# Designing a minibinder for an Amycolatopsis azoreductase

Target, NAD(P)H azoreductase from Amycolatopsis sp. CA-230715: MRPGAFAYNTIRLWGETIRRESVVRSPYGDARIAPMHEADIAAVAVTALLDDGHAGAKYVLTGPESLSQREQVEIIGKATGRTIRFEELTEEQAERDGVPTMPLDYLRSAVGAPAEILPTIAEVTGRPARTFAEWAEDHAGDFR

Starting minibinder, 64 residues: SESKIEKIVEEVIEETEEGDEKIRKLLKKAVKEVSDKNPGLGEEELIDLAKKLMKILFELIFFN

Structure prediction before any mutation:
Amino acid sequence: MRPGAFAYNTIRLWGETIRRESVVRSPYGDARIAPMHEADIAAVAVTALLDDGHAGAKYVLTGPESLSQREQVEIIGKATGRTIRFEELTEEQAERDGVPTMPLDYLRSAVGAPAEILPTIAEVTGRPARTFAEWAEDHAGDFR
Amino acid sequence: SESKIEKIVEEVIEETEEGDEKIRKLLKKAVKEVSDKNPGLGEEELIDLAKKLMKILFELIFFN
């Protein structure tokens, strides 16, 4: 199953170790995704409902920024006022230790190039897509 | 009110047997936005729209 680029996923993946140890442990720190704020996903759905009724299935959405996992952790640190360490793992270490990650084949494929950025959220909603920094500010309490 | 929105969201989640926290959170935000933009809608109308919103949200998350 392909994981959505939903910024909220970082709470499940990283929330516990950030709160307890100020650390993220993951393979592929340089893998890039384009995280979406849940408010933008909701706004697209509302627009689709009110204008078209079924248009949601035809939208391909991304967030507005290609961010590595390291960059996402740094942004969360900034929003929370914490210095959060990123500890790079091998795939083998992550599997052995049961570390929550996005799918390993997906992360591996996301190294070496920017994540695709589409203008869809802004075009559909009429406003700029929210950044990951905005998301992290909105959710700072989930990491404290 | 946020309490009314939560009641509507829970009713729709129960009827569809969807328990995913991401969907619940998205649905709550979307229902609130519809309610804010259409203050004349009653509870029954909001429930109907919330069901349509849930289908759209599911498609956006799982077919994107």

The site on the target centers on a largely nonpolar helical stretch from E38 to L50, flanked by F6, Y8, R12 and residues G56 to L61. The binder meets it with helices 2 and 3 and its C-terminal tail.

All structures and binding effects here are computed, and none has been tested experimentally. Each variant is compared with its parent, the best design up to that point.

## K28F

What does phenylalanine do in place of K28, in binder helix 2?

Prediction: K28F is predicted to strengthen binding, and this variant becomes the parent. Neither side chain steadily contacts the target. Binder F63 gains contact with target A57, so the benefit may be indirect, but the contacts do not reveal how.

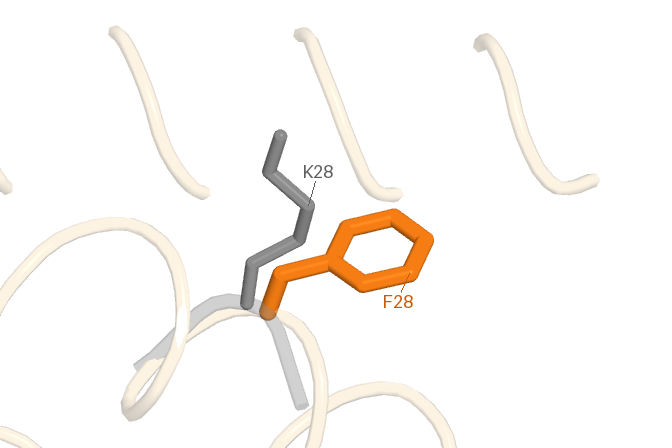
K28F, with no target residue close enough to draw; close-ups show old side chains gray, new ones orange and target residues blue. The close-ups each come from a single predicted structure, whose polar contacts are dashed; the description keeps to bonds found in a majority of the models.

## E21R and L49F

What follows from reversing a charge in helix 2 while adding a ring in helix 3?

Prediction: Together, E21R and L49F are predicted to weaken binding sharply. In the parent, E21 rests against target Y8 and binder L49 against the target's own L49. The variant has no reliable docking position, and neither mutation can be singled out.

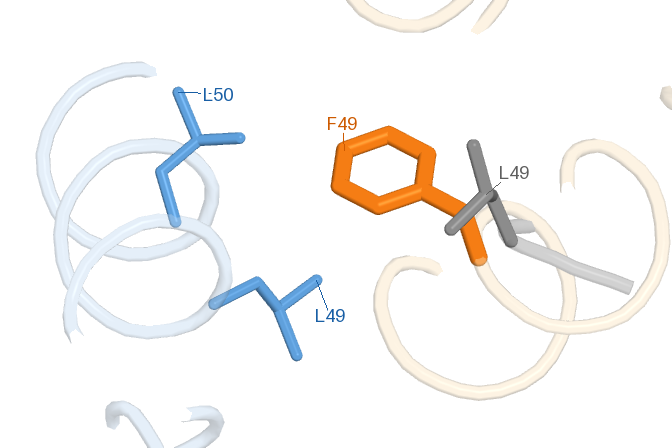
L49F beside target L49 and L50.

## K52R

Can arginine stand in for lysine in helix 3?

Prediction: K52R is expected to hurt. Both residues are positive and both touch target L49, but contacts with target Y8, A42 and A57 disappear elsewhere. The broader arginine tip may shift how the binder sits.

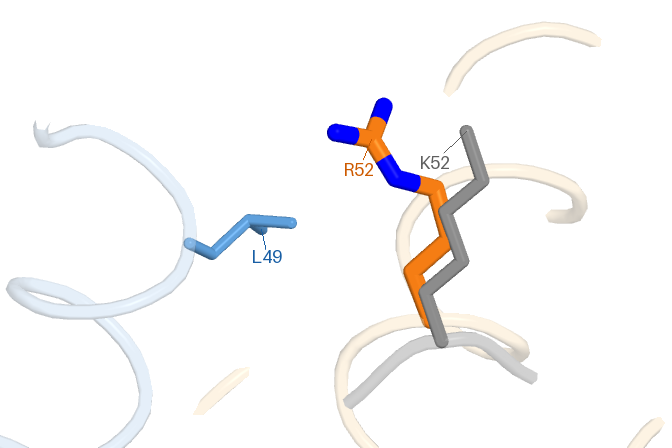
K52R beside target L49.

## I56W

How does tryptophan fare at position 56 of helix 3?

Prediction: I56W brings a large predicted loss. Isoleucine nestles against target A45, A48 and L49, whereas the tryptophan variant finds no convincing placement. The double ring is probably too bulky for this spot.

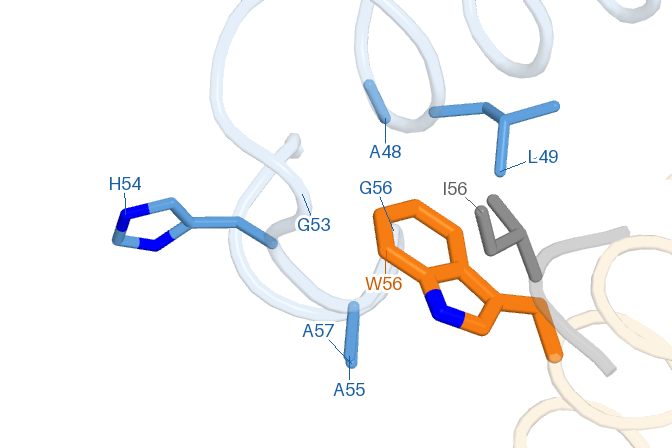
I56W, laid onto the parent's pose, near target A48, L49 and G53 to A57.

## E33A

What happens when E33 in helix 2 is trimmed to alanine?

Prediction: With E33A, predicted binding is weaker. Glutamate lies against target V46, which alanine hardly reaches, suggesting that its carbon stem provides useful packing. Binder K25 gains a hydrogen bond to target Y8, but binder A30 loses target A42.

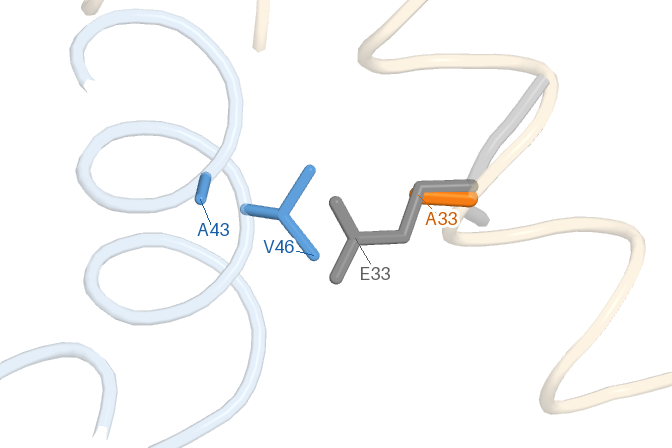
E33A near target A43 and V46.

## L49F and I56F

How does helix 3 respond to a pair of phenylalanines?

Prediction: The L49F and I56F variant is predicted to bind far worse. The original side chains both touch target L49, with I56 also covering target A45 and A48. No dependable pose remains. Crowding is plausible, though the contribution of each ring is unknown.

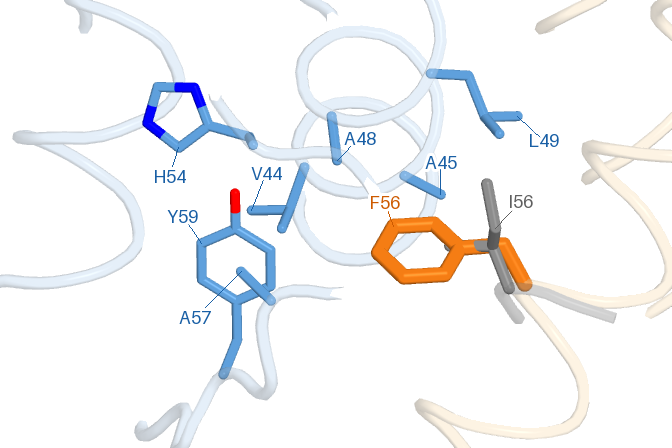
I56F near target A45, A48, L49 and Y59.

## L26R and L60D

What comes of charging one leucine in each interface helix?

Prediction: L26R with L60D is expected to hurt greatly. Binder L26 contacts target E38 and I41, while L60 covers target V44, A45, G56 and Y59. The variant cannot be placed with confidence. Burying charge against nonpolar surface is a likely cost of either mutation or both.

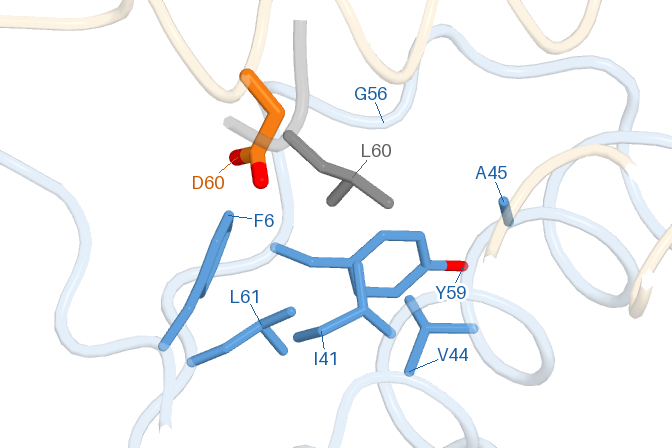
L60D, laid onto the parent's pose, near target I41, V44, A45 and Y59.

## L26W

What does tryptophan do in place of L26 in helix 2?

Prediction: L26W is predicted to weaken binding severely. Leucine fits against target E38 and I41, but with tryptophan the model settles on no clear pose. Both are hydrophobic, so size is the likelier problem.

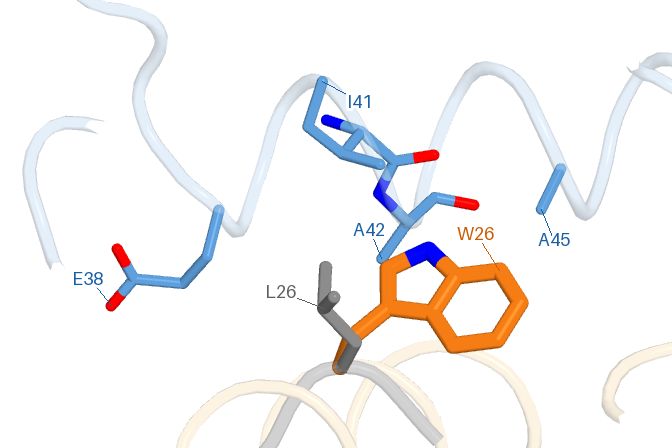
L26W, laid onto the parent's pose, near target E38, I41, A42 and A45.

## L53V and F63I

How do two smaller hydrophobic residues fare in helix 3?

Prediction: L53V and F63I together give a large predicted loss, with no reliable pose. In the parent, L53 spans target A45, V46 and L49, and F63 touches target A57. Shorter side chains may leave gaps, and β-branching can strain a helix, but the two effects cannot be separated.

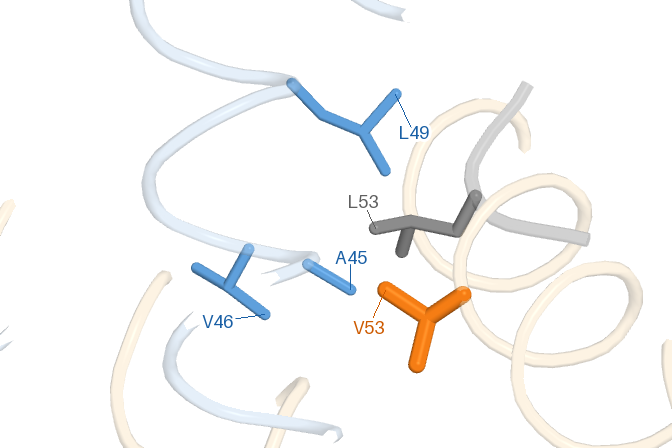
L53V beside target A45, V46 and L49.

## L49A

What if binder L49 in helix 3 shrinks to alanine?

Prediction: L49A leaves predicted binding about the same, and the parent is kept. Contact with target L49 nearly vanishes, while small gains and losses occur elsewhere. This leucine appears dispensable, perhaps because binder K52, L53 and I56 also cover that target residue.

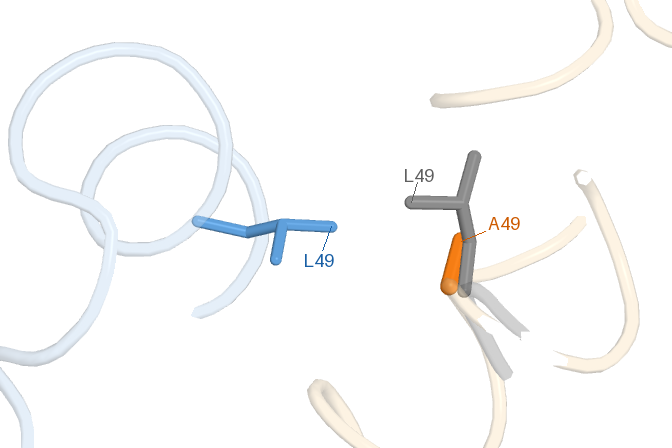
Binder L49A opposite target L49.

## I56E

How does an acidic side chain fare at position 56?

Prediction: I56E is predicted to bind worse. Glutamate keeps contact with target A45 and forms a hydrogen bond to the backbone of target G56, but gives up target A48 and L49. The new bond apparently cannot repay the lost nonpolar packing.

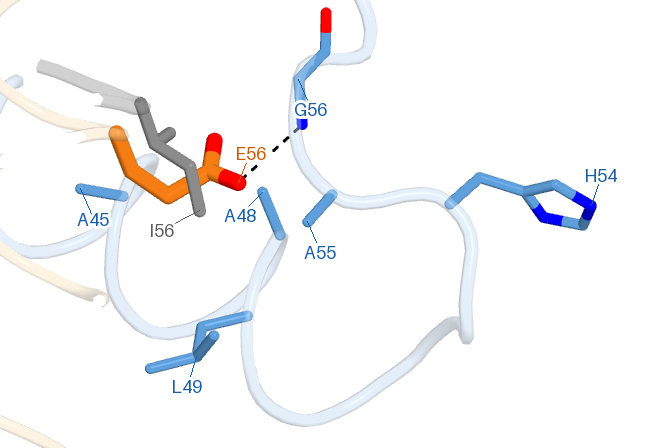
I56E near target A45, A48, L49 and G56.

## E59S

What is the effect of serine at position 59, late in helix 3?

Prediction: E59S is expected to hurt. Glutamate reaches target A57, whereas serine makes no lasting contact, and binder contacts with target Y8, A42 and G56 also go. Shorter reach and serine's weaker helix preference may both contribute.

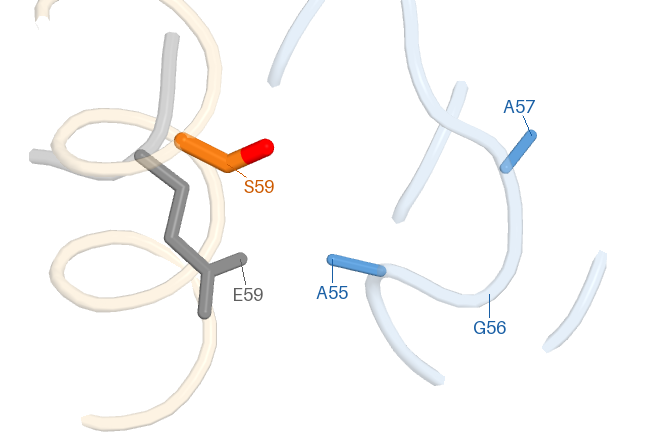
E59S near target A55, G56 and A57.

## L57M

Can methionine substitute for L57 in helix 3?

Prediction: Predicted binding is weaker with L57M. Both side chains meet target A45, but binder contacts with target G56 and A57 drop away as one with target L61 appears. Flexible methionine may hold the helix less firmly than leucine.

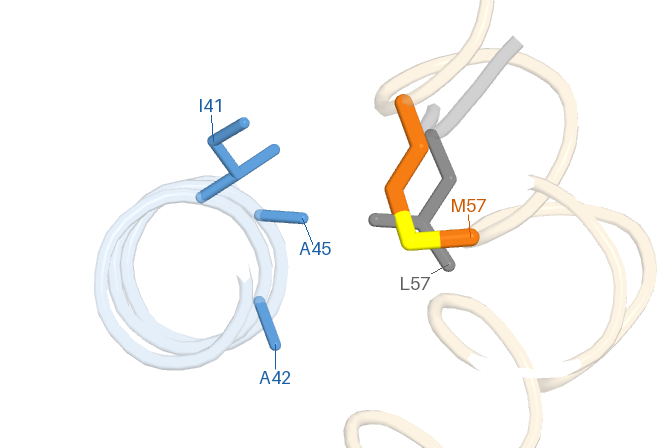
L57M near target I41, A42 and A45.

## N64A

What happens when the binder's last residue becomes alanine?

Prediction: N64A is predicted to weaken binding. Asparagine forms hydrogen bonds to the backbone of target Y59 and L61 and lies against target V60 and L61. Alanine only grazes target M1 and R2, suggesting that the amide anchors the tail.

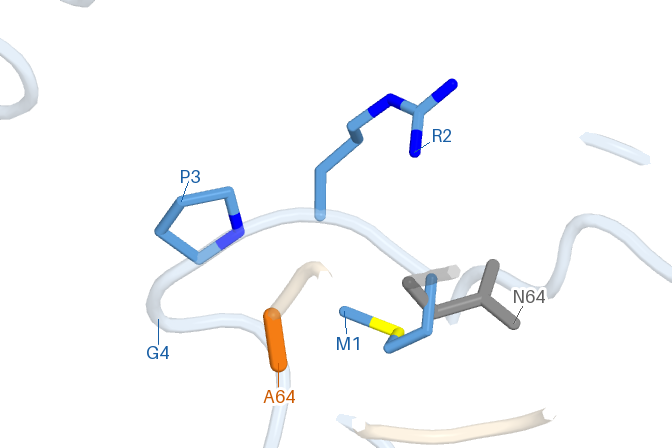
N64A near target M1 to G4, with the parent laid onto the new pose.

## E33F

How does an aromatic ring fare at position 33?

Prediction: E33F produces a large predicted loss. Phenylalanine still touches target V46, as glutamate does, while contacts with target A39, G56 and A57 are lost elsewhere. These changes do not readily explain so large a drop, but glutamate outperforms both alanine and phenylalanine.

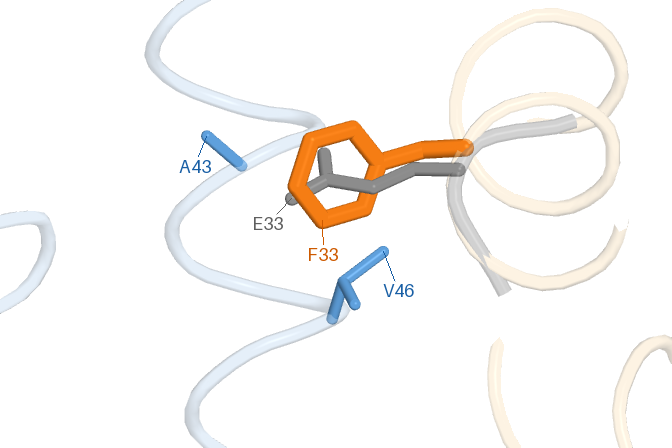
E33F near target A43 and V46.

## A30L

What does leucine do in place of A30 in helix 2?

Prediction: A30L is predicted to bind worse. Alanine sits against target A42; leucine touches target E38 as well, but the binder adopts a different pose. The close alanine-to-alanine fit probably leaves little room for more.

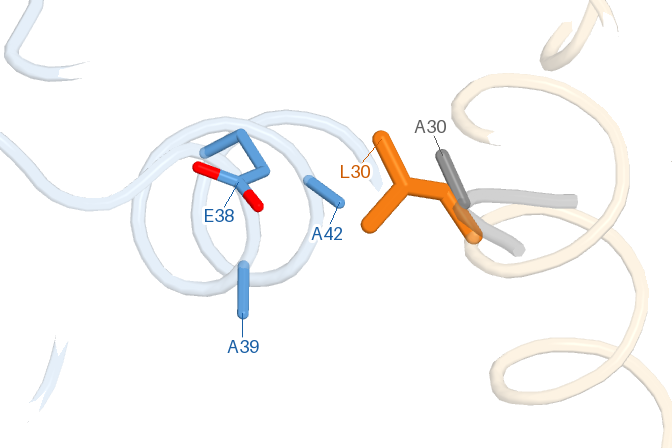
A30L near target E38, A39 and A42, with the parent laid onto the new pose.

## K22L and L26T

What follows from changing two residues a turn apart in helix 2?

Prediction: K22L with L26T is predicted to strengthen binding, and both enter the parent. L22 keeps lysine's contacts with target F6 and Y8, loses its hydrogen bond to target N9 and adds target E38. T26 retains target E38 and I41 and adds A42.

Elsewhere, binder D20 forms a salt bridge with target R12 and binder L60 reaches target I41, although some contacts near the C-terminus are lost. A nonpolar residue at 22 and a compact one at 26 may seat the helix better, but neither is tested alone.

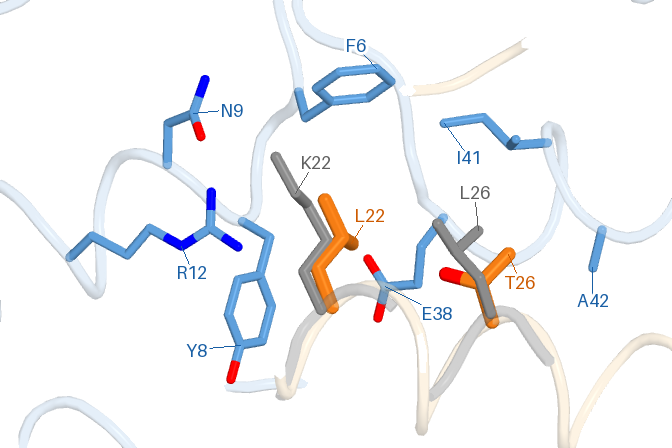
K22L and L26T near target F6, Y8, N9, R12, E38, I41 and A42.

## K29I

How does isoleucine fare in place of K29 in helix 2?

Prediction: K29I gives a predicted gain and is carried forward. Lysine touches target E38 and A39, whereas isoleucine covers target A39 and A42, two methyl groups that plausibly suit a nonpolar partner. Binder K25 picks up target E38, and N64 regains a hydrogen bond to the backbone of target Y59.

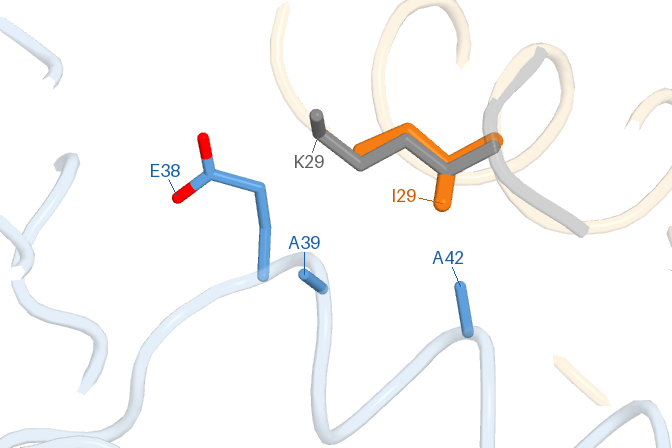
K29I near target E38, A39 and A42.

## The final design

The best design carries K22L, L26T, K28F and K29I. It is predicted to bind far better than the starting minibinder, and its interface is modeled with confidence.

Final sequence: SESKIEKIVEEVIEETEEGDELIRKTLFIAVKEVSDKNPGLGEEELIDLAKKLMKILFELIFFN

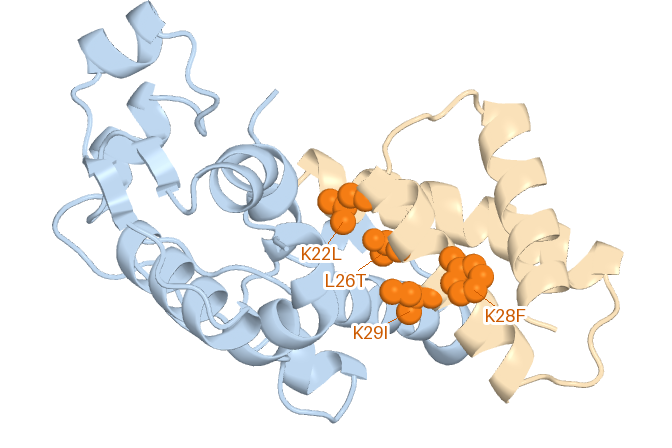
The final complex, with the target pale blue, the binder pale orange and the changed side chains as orange spheres.

## What does this target want from a binder?

The predictions favor close, mostly nonpolar packing along the target's alanine-rich helix. Binder L53, I56, L57 and L60 form the core, together covering target I41 and V44 to L49 with medium-sized aliphatic side chains. Binder position 49 tolerates alanine.

In helix 2, they favor L22 against target F6 and Y8, paired with compact T26, followed by I29 and small A30 over target A42. F28 is favored too, despite making no steady target contact.

At the edges, the preferred binder residues are polar: E33, K52 and E59 for their reach along the surface, and N64 for backbone hydrogen bonds. D20 adds a modeled salt bridge to target R12.

The predictions argue against bulky rings at binder positions 26, 33 and 56, enlarging A30 to leucine, and placing charge in the core. Even the conservative swaps K52R and L57M are expected to hurt, so fit appears to matter as much as chemical class.